Interviewer: The target is a bacterial DUF4440 domain-containing protein, and the binder is a 66-residue minibinder.

The target sequence is: MKNRHVPALVPLLMALGLMADPLCAEIGTPDPSAAVLERDRLFWKAYNACDVKTMGEFFTEDVEFYHDKGGPTLGLASLVGSIKTNLCSNPNWRLRREAVDGTIRVFPLKKDNVVYGAILSGEHLFYVLENGKPESLDGRARFTHLWLLKDGAWSMARVFSYDHGPASDVR

The starting binder is: MSLEERIKEVNKKIIPVLEEVLAEAKKIIDENAEDDSEEMRELRKAYNDLMNLLSRLFVRVYGYPV

Predicted complex (target, then binder):
């Protein structure tokens, strides 16, 4: 009954955690388009989980959000508060966002051949999840984000949500 | 004003009314979390139904957040 001491496994687990962060950055970000696509994926993962704290980490302090139905929301505190209250306060009614395959475009922005940002745009669908019922397709919209690169970190500074309408039946 | 705009304006007025009454209901529910009377079960059901109505109307009036 002396199987409790194998210290060699603990250092391996810590090394995996550290290697994952640097390796993801180097592998997933050889160019700005790949980097922004990964940030976009992580943002929408947080959105779909209603992880408001993590969602807030994707915006600049001075973020501006413009919506063709709901109007503008200006500043990080206001945007995060709106998400918490209006999207994520009801556990029995949620949205799931899904990008429309083939619509995502990324356009790096340069000054003097140095990347400082990127424009990311596309179309997405929204499904409603209500009371454990099967999800239902609710609608579609177009989106455009201005991502800025500062100190090695990508954050959304301007967010546009527009062209809202019913979802297409045709795929 | 179009019919669509008139409907949106009515729904926009309903939202703050729902928010006010739901805040009152939530206070009672939170203060009596272990009460299992028929009256409390009915209040919890009404609360959940109105919360879902509020969520739906918000999306209809203001669209999908972000």
């Amino acid at each position: 009954m002396k199987n409790r001491h194998v210290p060699a496994l603990v250092p391996l687990l810590m090394a995996l955690g550290l290697m994952a962060d640097p390796l993801c950055a180097e592998i997933g970000t050889p160019d700005p388009s790949a980097a922004v696509l990964e940030r976009d994926r992580l943002f929408w993962k947080a959105y779909n989980a209603c992880d408001v704290k993590t969602m807030g980490e994707f915006f600049t302090e001075d973020v501006e959000f413009y919506h063709d139905k709901g109007g503008p929301t200006l500043g990080l505190a206001s945007l995060v508060g709106s998400i918490k209250t209006n999207l994520c306060s009801n556990p029995n009614w949620r949205l799931r966002r899904e990008a429309v395959d083939g619509t995502i475009r990324v356009f790096p922005l340069k000054k003097d051949n140095v990347v400082y940002g990127a424009i990311l745009s596309g179309e997405h669908l929204f499904y409603v999840l209500e009371n454990g019922k099967p999800e239902s397709l609710d609608g579609r919209a177009r989106f455009t984000h201005l991502w800025l690169l500062k100190d090695g970190a990508w954050s959304m500074a301007r967010v546009f949500s527009y062209d809202h309408g019913p979802a297409s039946d045709v795929r | 004003m179009s019919l669509e705009e008139r409907i949106k304006e009515v729904n926009k007025k309903i939202i703050p009314v729902l928010e006010e009454v739901l805040a009152e209901a939530k206070k009672i529910i939170d203060e009596n979390a272990e009460d299992d009377s028929e009256e409390m079960r009915e209040l919890r059901k009404a609360y959940n139904d109105l919360m879902n109505l509020l969520s739906r109307l918000f999306v209809r009036v203001y669209g999908y957040p972000v």

What is the site like?

Designer: It mixes hydrophobic target residues, including F43, I83, L87, W93 and F126, with polar ones such as H67, N86, N90 and D138. The binder meets it with its second helix and the tail that follows, residues 63 to 66. Every structure and outcome here is computed, not measured.

Interviewer: The first candidate is F58R+Y62F. What happens?

Designer: In the second helix, F58 rests against target N86, while Y62 hydrogen-bonds through its backbone to target H67 and G70. Predicted binding is improved, so both swaps are kept. R58 adds hydrogen bonds to target S89 and the T85 backbone, F62 makes only light contact, and binder E4 gains a salt bridge to target K69. Arginine may suit this polar edge, though neither swap is tested alone.

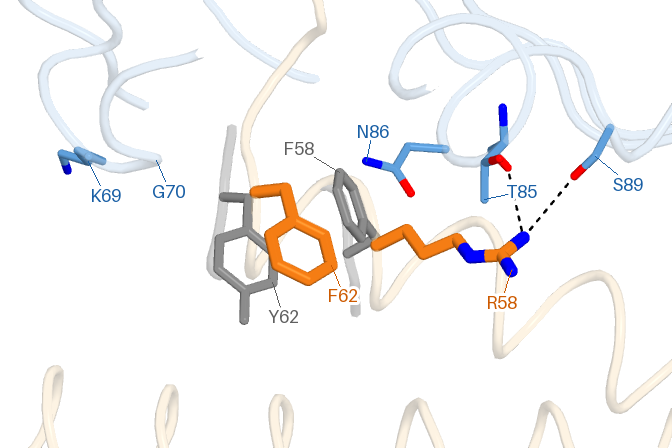
F58R+Y62F near target K69, T85, N86 and S89, with old side chains gray, new ones orange and target residues blue. Throughout, dashed lines are the polar contacts of just the one model drawn; a bond that most other predictions lack is treated as absent in the text.

Interviewer: On that design, what about E4Q+G63V?

Designer: E4, in the first helix, pairs with target K69, and G63 grazes target H67. Computed binding goes down. Q4 loses the salt bridge, V63 adds no real contact, and the tail loses hydrogen bonds to target Y47 and G139. Either the missing charge or a stiffer tail could be responsible.

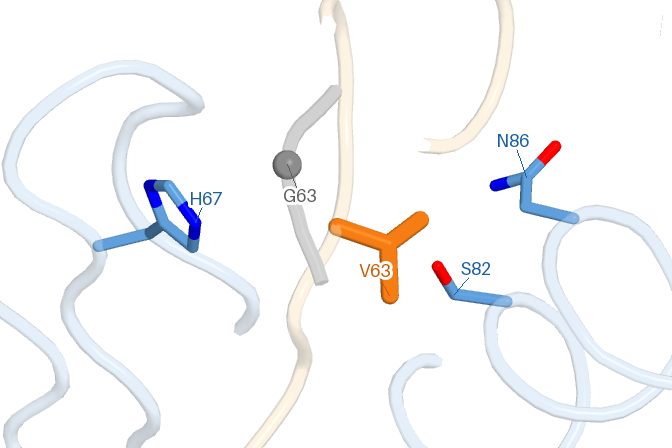
G63V near target H67, S82 and N86.

Interviewer: And R58K?

Designer: R58 reaches target T85, N86 and S89. The swap is predicted to be neutral, so arginine stays. Lysine hydrogen-bonds to target N86 instead, suggesting that either long, positive side chain can serve.

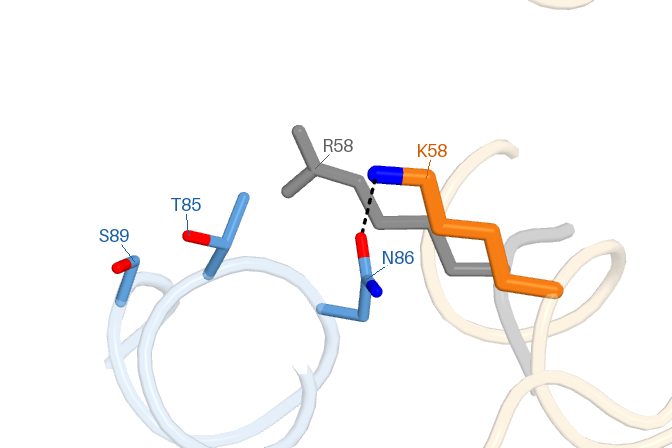
R58K beside target T85, N86 and S89.

Interviewer: How does N52R+Y64K fare?

Designer: N52, in the second helix, hydrogen-bonds to target N90 and E130 and lies against W93. Y64 sits among target L95, F126 and H164, bonding to D138 and G139. This candidate comes out far behind in the prediction. It cannot be placed reliably on the target, so there are no new contacts to explain why.

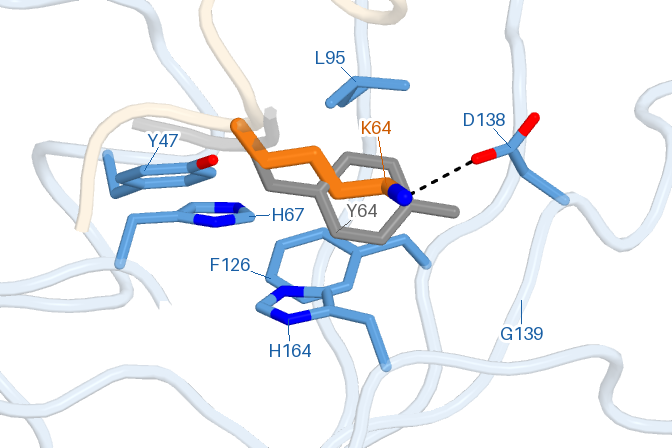
Y64K with target L95, F126, D138 and H164.

Interviewer: What about P65E+V66I?

Designer: P65 touches target Y47, I83 and L87, and V66 meets target F43, W44, I83 and S161. Computed binding goes up, making this the best design so far. The tail rearranges: E65 hydrogen-bonds to target H67 and S161 and lies against F126 and H164. I66 nestles among target F43, W44, Y47 and F65, its backbone bonding to H145. Binder Y64 moves over to target S82, I83, N86 and L87. Removing proline may free the backbone while isoleucine fills the aromatic pocket, but their effects cannot be separated.

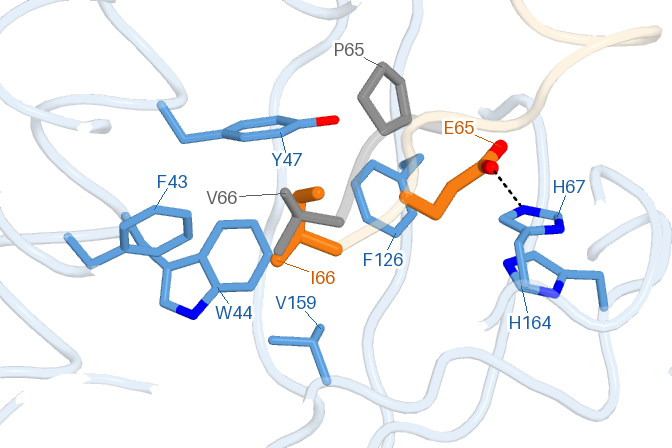
P65E+V66I among target F43, W44, Y47, H67, F126 and H164.

Interviewer: And N52W+I66N?

Designer: N52 hydrogen-bonds to target N90, E130 and N131, and I66 occupies that aromatic pocket. Predicted binding is sharply reduced, and no trustworthy arrangement of the complex emerges. A polar amide plausibly suits the pocket poorly, though the bulky tryptophan could also be at fault.

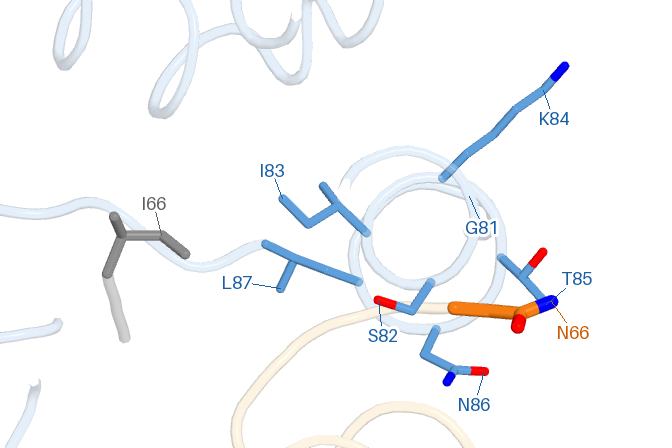
I66N, laid onto the earlier design's pose, near target I83, N86 and L87.

Interviewer: What does Y64W+E65S do?

Designer: Y64 lies along the target helix bearing I83 and N86, and E65 contacts target H67, F126, S161 and H164. The pair is predicted to be strongly deleterious. W64 retains only its backbone bond to target Y47, while S65 bonds to target S161 and H164 but loses H67. The lost packing at position 64 probably contributes.

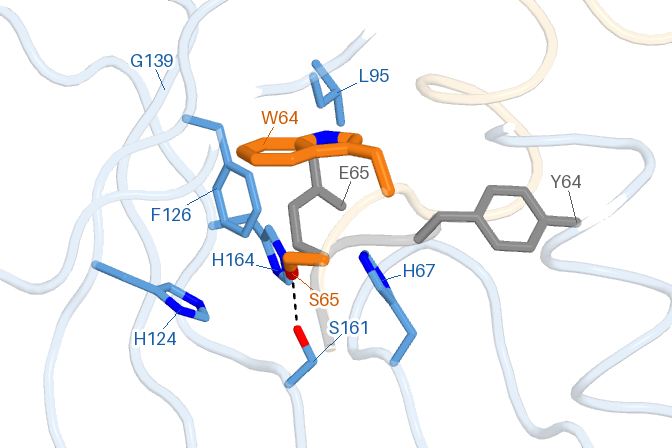
Y64W+E65S with target H67, F126, S161 and H164.

Interviewer: How about E4L+F62A?

Designer: E4 holds the salt bridge to target K69, and F62 only brushes target G70 and N86. This is expected to be a much weaker binder. L4 finds no lasting partner, A62 just skims target G70, and binder K8 and Y64 lose hydrogen bonds to target K69 and Y47, respectively. The charge, the ring or both may help position their neighbors.

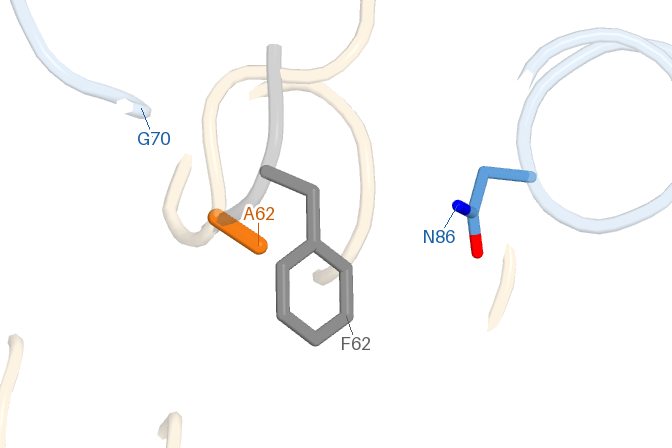
F62A beside target G70 and N86.

Interviewer: And M51L+E65R?

Designer: M51, in the second helix, contacts target N90. E65 bonds to target H67 but sits near the like-charged D138. The candidate comes out behind in the prediction. L51 keeps the same contacts, while R65 gains a salt bridge to target D138 and loses H67. Pairing the charges is apparently not enough, although leucine may share the blame.

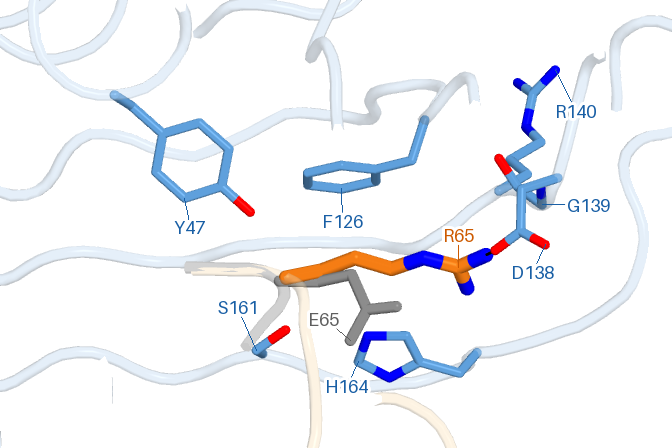
E65R near target F126, D138, S161 and H164.

Interviewer: What about E65A alone?

Designer: Glutamate there touches target H67, F126, S161 and H164. Predicted binding is reduced. Alanine keeps only target F126, presumably because it is too short and cannot hydrogen-bond through its side chain.

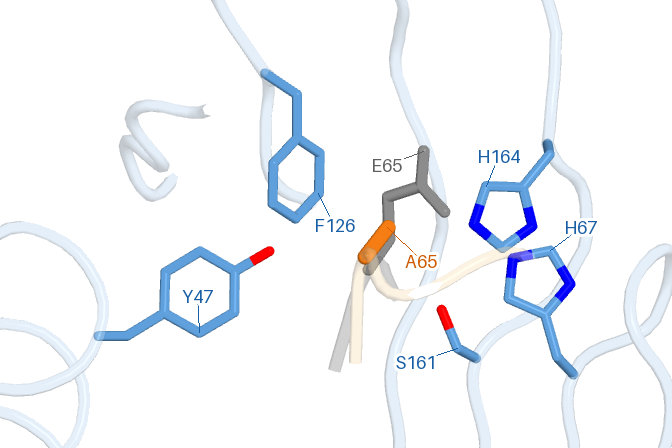
E65A with target H67, F126, S161 and H164.

Interviewer: And E65Y?

Designer: The same glutamate contacts are at stake. Predicted binding is essentially unchanged, and E65 stays. Tyrosine only grazes target Y47, F65 and F126, so the contacts do not explain why it holds level.

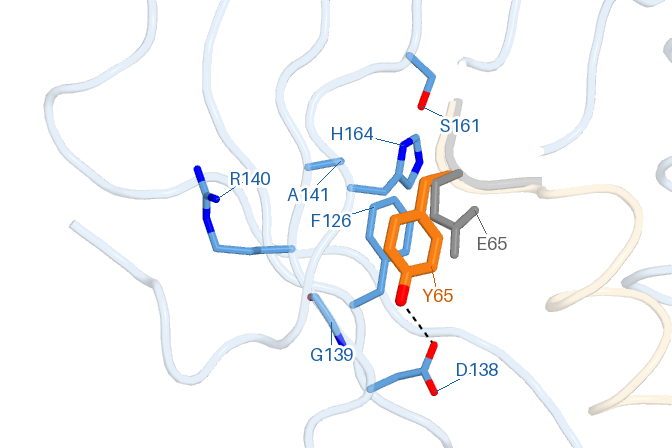
E65Y near target F126, D138, S161 and H164.

Interviewer: How does K8I+Y64W fare?

Designer: K8, in the first helix, bonds to the backbone of target K69, and Y64 lies along the target helix, bonding to N86. Computed binding goes down steeply. I8 has no stable contact. W64 spreads as far as target F65, T73 and L79 but loses the N86 bond. Both candidates with W64 fall far behind, hinting that it is too bulky, though neither isolates it.

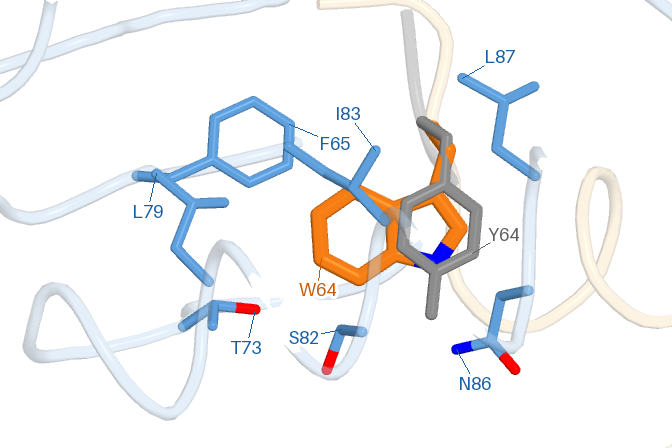
Y64W among target F65, T73, L79, S82, N86 and L87.

Interviewer: What about G63Q+I66R?

Designer: G63 lightly touches target F65, H67 and G70, and I66 fills the aromatic pocket. The prediction puts this candidate far behind. Q63 merely brushes target H67, and R66 keeps only target F65. A charge likely fits this hydrophobic pocket badly, and losing glycine may also strain the tail.

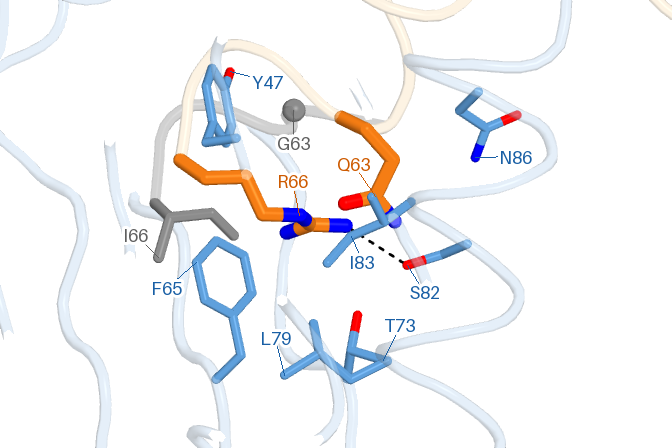
G63Q+I66R near target Y47, F65, L79 and I83.

Interviewer: And E65S by itself?

Designer: E65 bonds to target H67 and rests against F126 and H164. The swap is predicted to be deleterious. Serine hydrogen-bonds to target H67, S161 and H164 but no longer packs against H164. As with alanine, small size may be the problem, despite the added bonds.

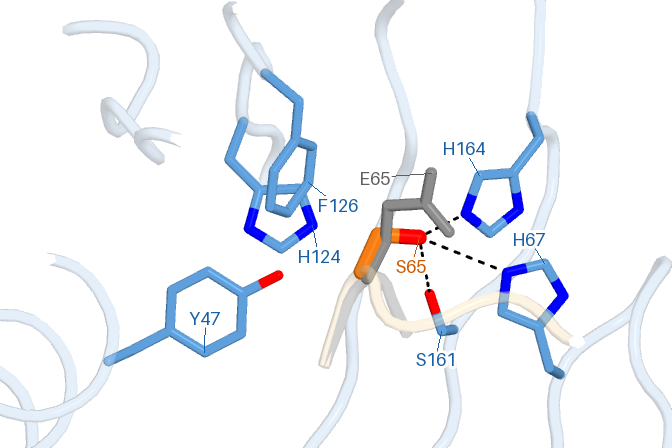
E65S with target H67, F126, S161 and H164.

Interviewer: What does Y64V do?

Designer: Y64 touches target S82, I83, N86 and L87, with a hydrogen bond to N86. Valine comes out ahead in the prediction and joins the best design so far. It keeps the backbone bond to target Y47 and the packing against N86 and L87. Binder F62 now settles against target N86, and binder R58 shifts a hydrogen bond from target N86 to S89. A compact hydrophobic residue may let its neighbors seat better.

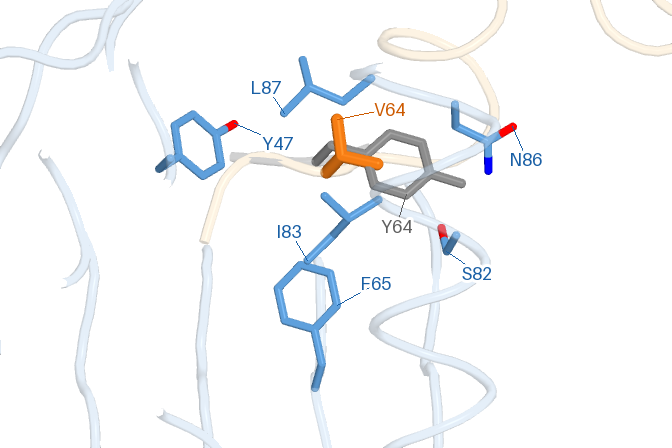
Y64V beside target Y47, S82, I83, N86 and L87.

Interviewer: How about E20A?

Designer: E20, in the first helix, has no lasting contact with the target. The swap is predicted to be neutral and is not kept. Alanine makes no contact either, which probably explains it.

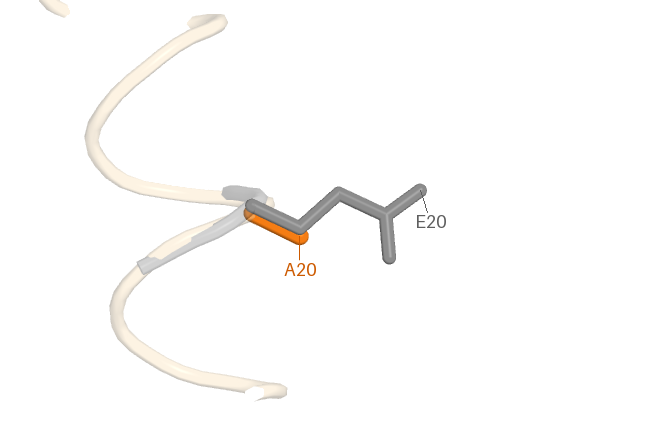
E20A, with no target residue close enough to draw.

Interviewer: And E39D?

Designer: E39 sits in the second helix, away from the interface. Computed binding holds steady, and glutamate stays. Aspartate preserves the charge and likewise finds no target partner.

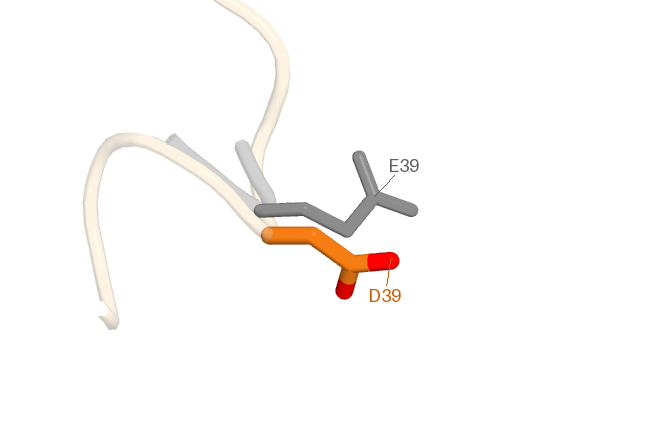
E39D, with no target residue near enough to show.

Interviewer: What about F62Y+E65Y?

Designer: F62 rests against target N86, and E65 still bonds to target H67. This is expected to be a weaker binder. Y62 keeps its contact, while Y65 meets target L95, F126 and H164 and bonds to D138 instead of H67. The neutral result for E65Y alone casts suspicion on F62Y, but that comparison has tyrosine at position 64, so the cause is uncertain.

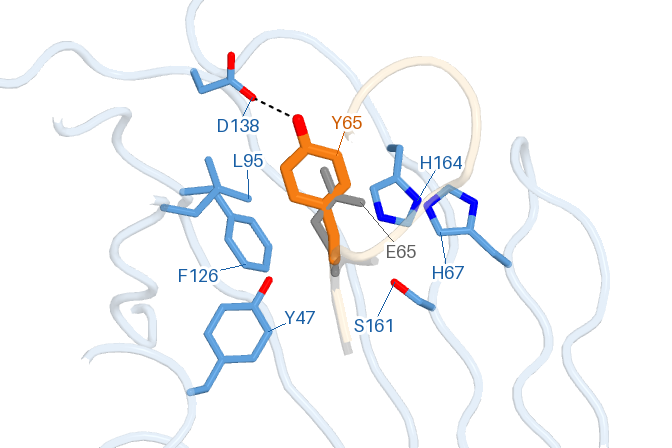
E65Y among target H67, L95, F126, D138 and H164.

Interviewer: Which design is best overall?

Designer: The one carrying F58R+Y62F+Y64V+P65E+V66I. Its predicted binding is far better than the starting design's, and its interface is modelled with confidence.

Its sequence is: MSLEERIKEVNKKIIPVLEEVLAEAKKIIDENAEDDSEEMRELRKAYNDLMNLLSRLRVRVFGVEI

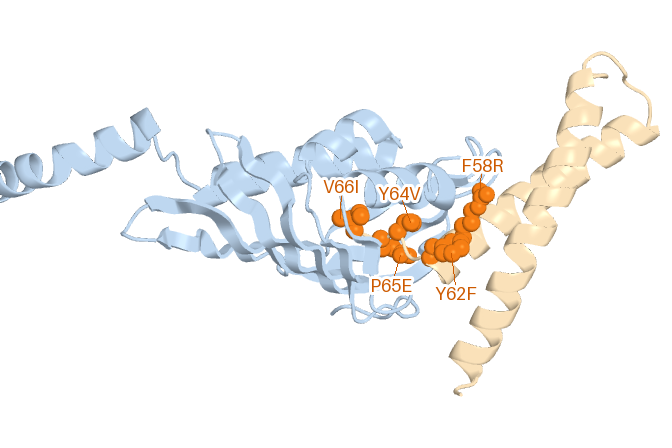
The whole final complex, with the target pale blue, the binder pale orange and side chains that differ from the start as orange spheres.

Interviewer: So what does this target want from a binder?

Designer: The predictions favor a closely fitted tail: a compact hydrophobic residue at 64 against target N86 and L87, glutamate at 65 reaching target H67, and isoleucine at 66 in the aromatic pocket. Tyrosine is tolerated at 65 in one setting, but alanine and serine are disfavored.

In the second helix, they favor a long, positive side chain at 58 and phenylalanine at 62. Binder M51, N52, S55, R56 and V59 cover target N90, W93 and L95, binder R60 pairs with target D138, and binder E4 and K8 hold target K69 from the first helix.

With less certainty, since these swaps come in pairs, the predictions argue against polar or charged residues at 66, tryptophan or lysine at 64, arginine at 65, large residues at 52, replacing G63, and removing the charges at 4 and 8.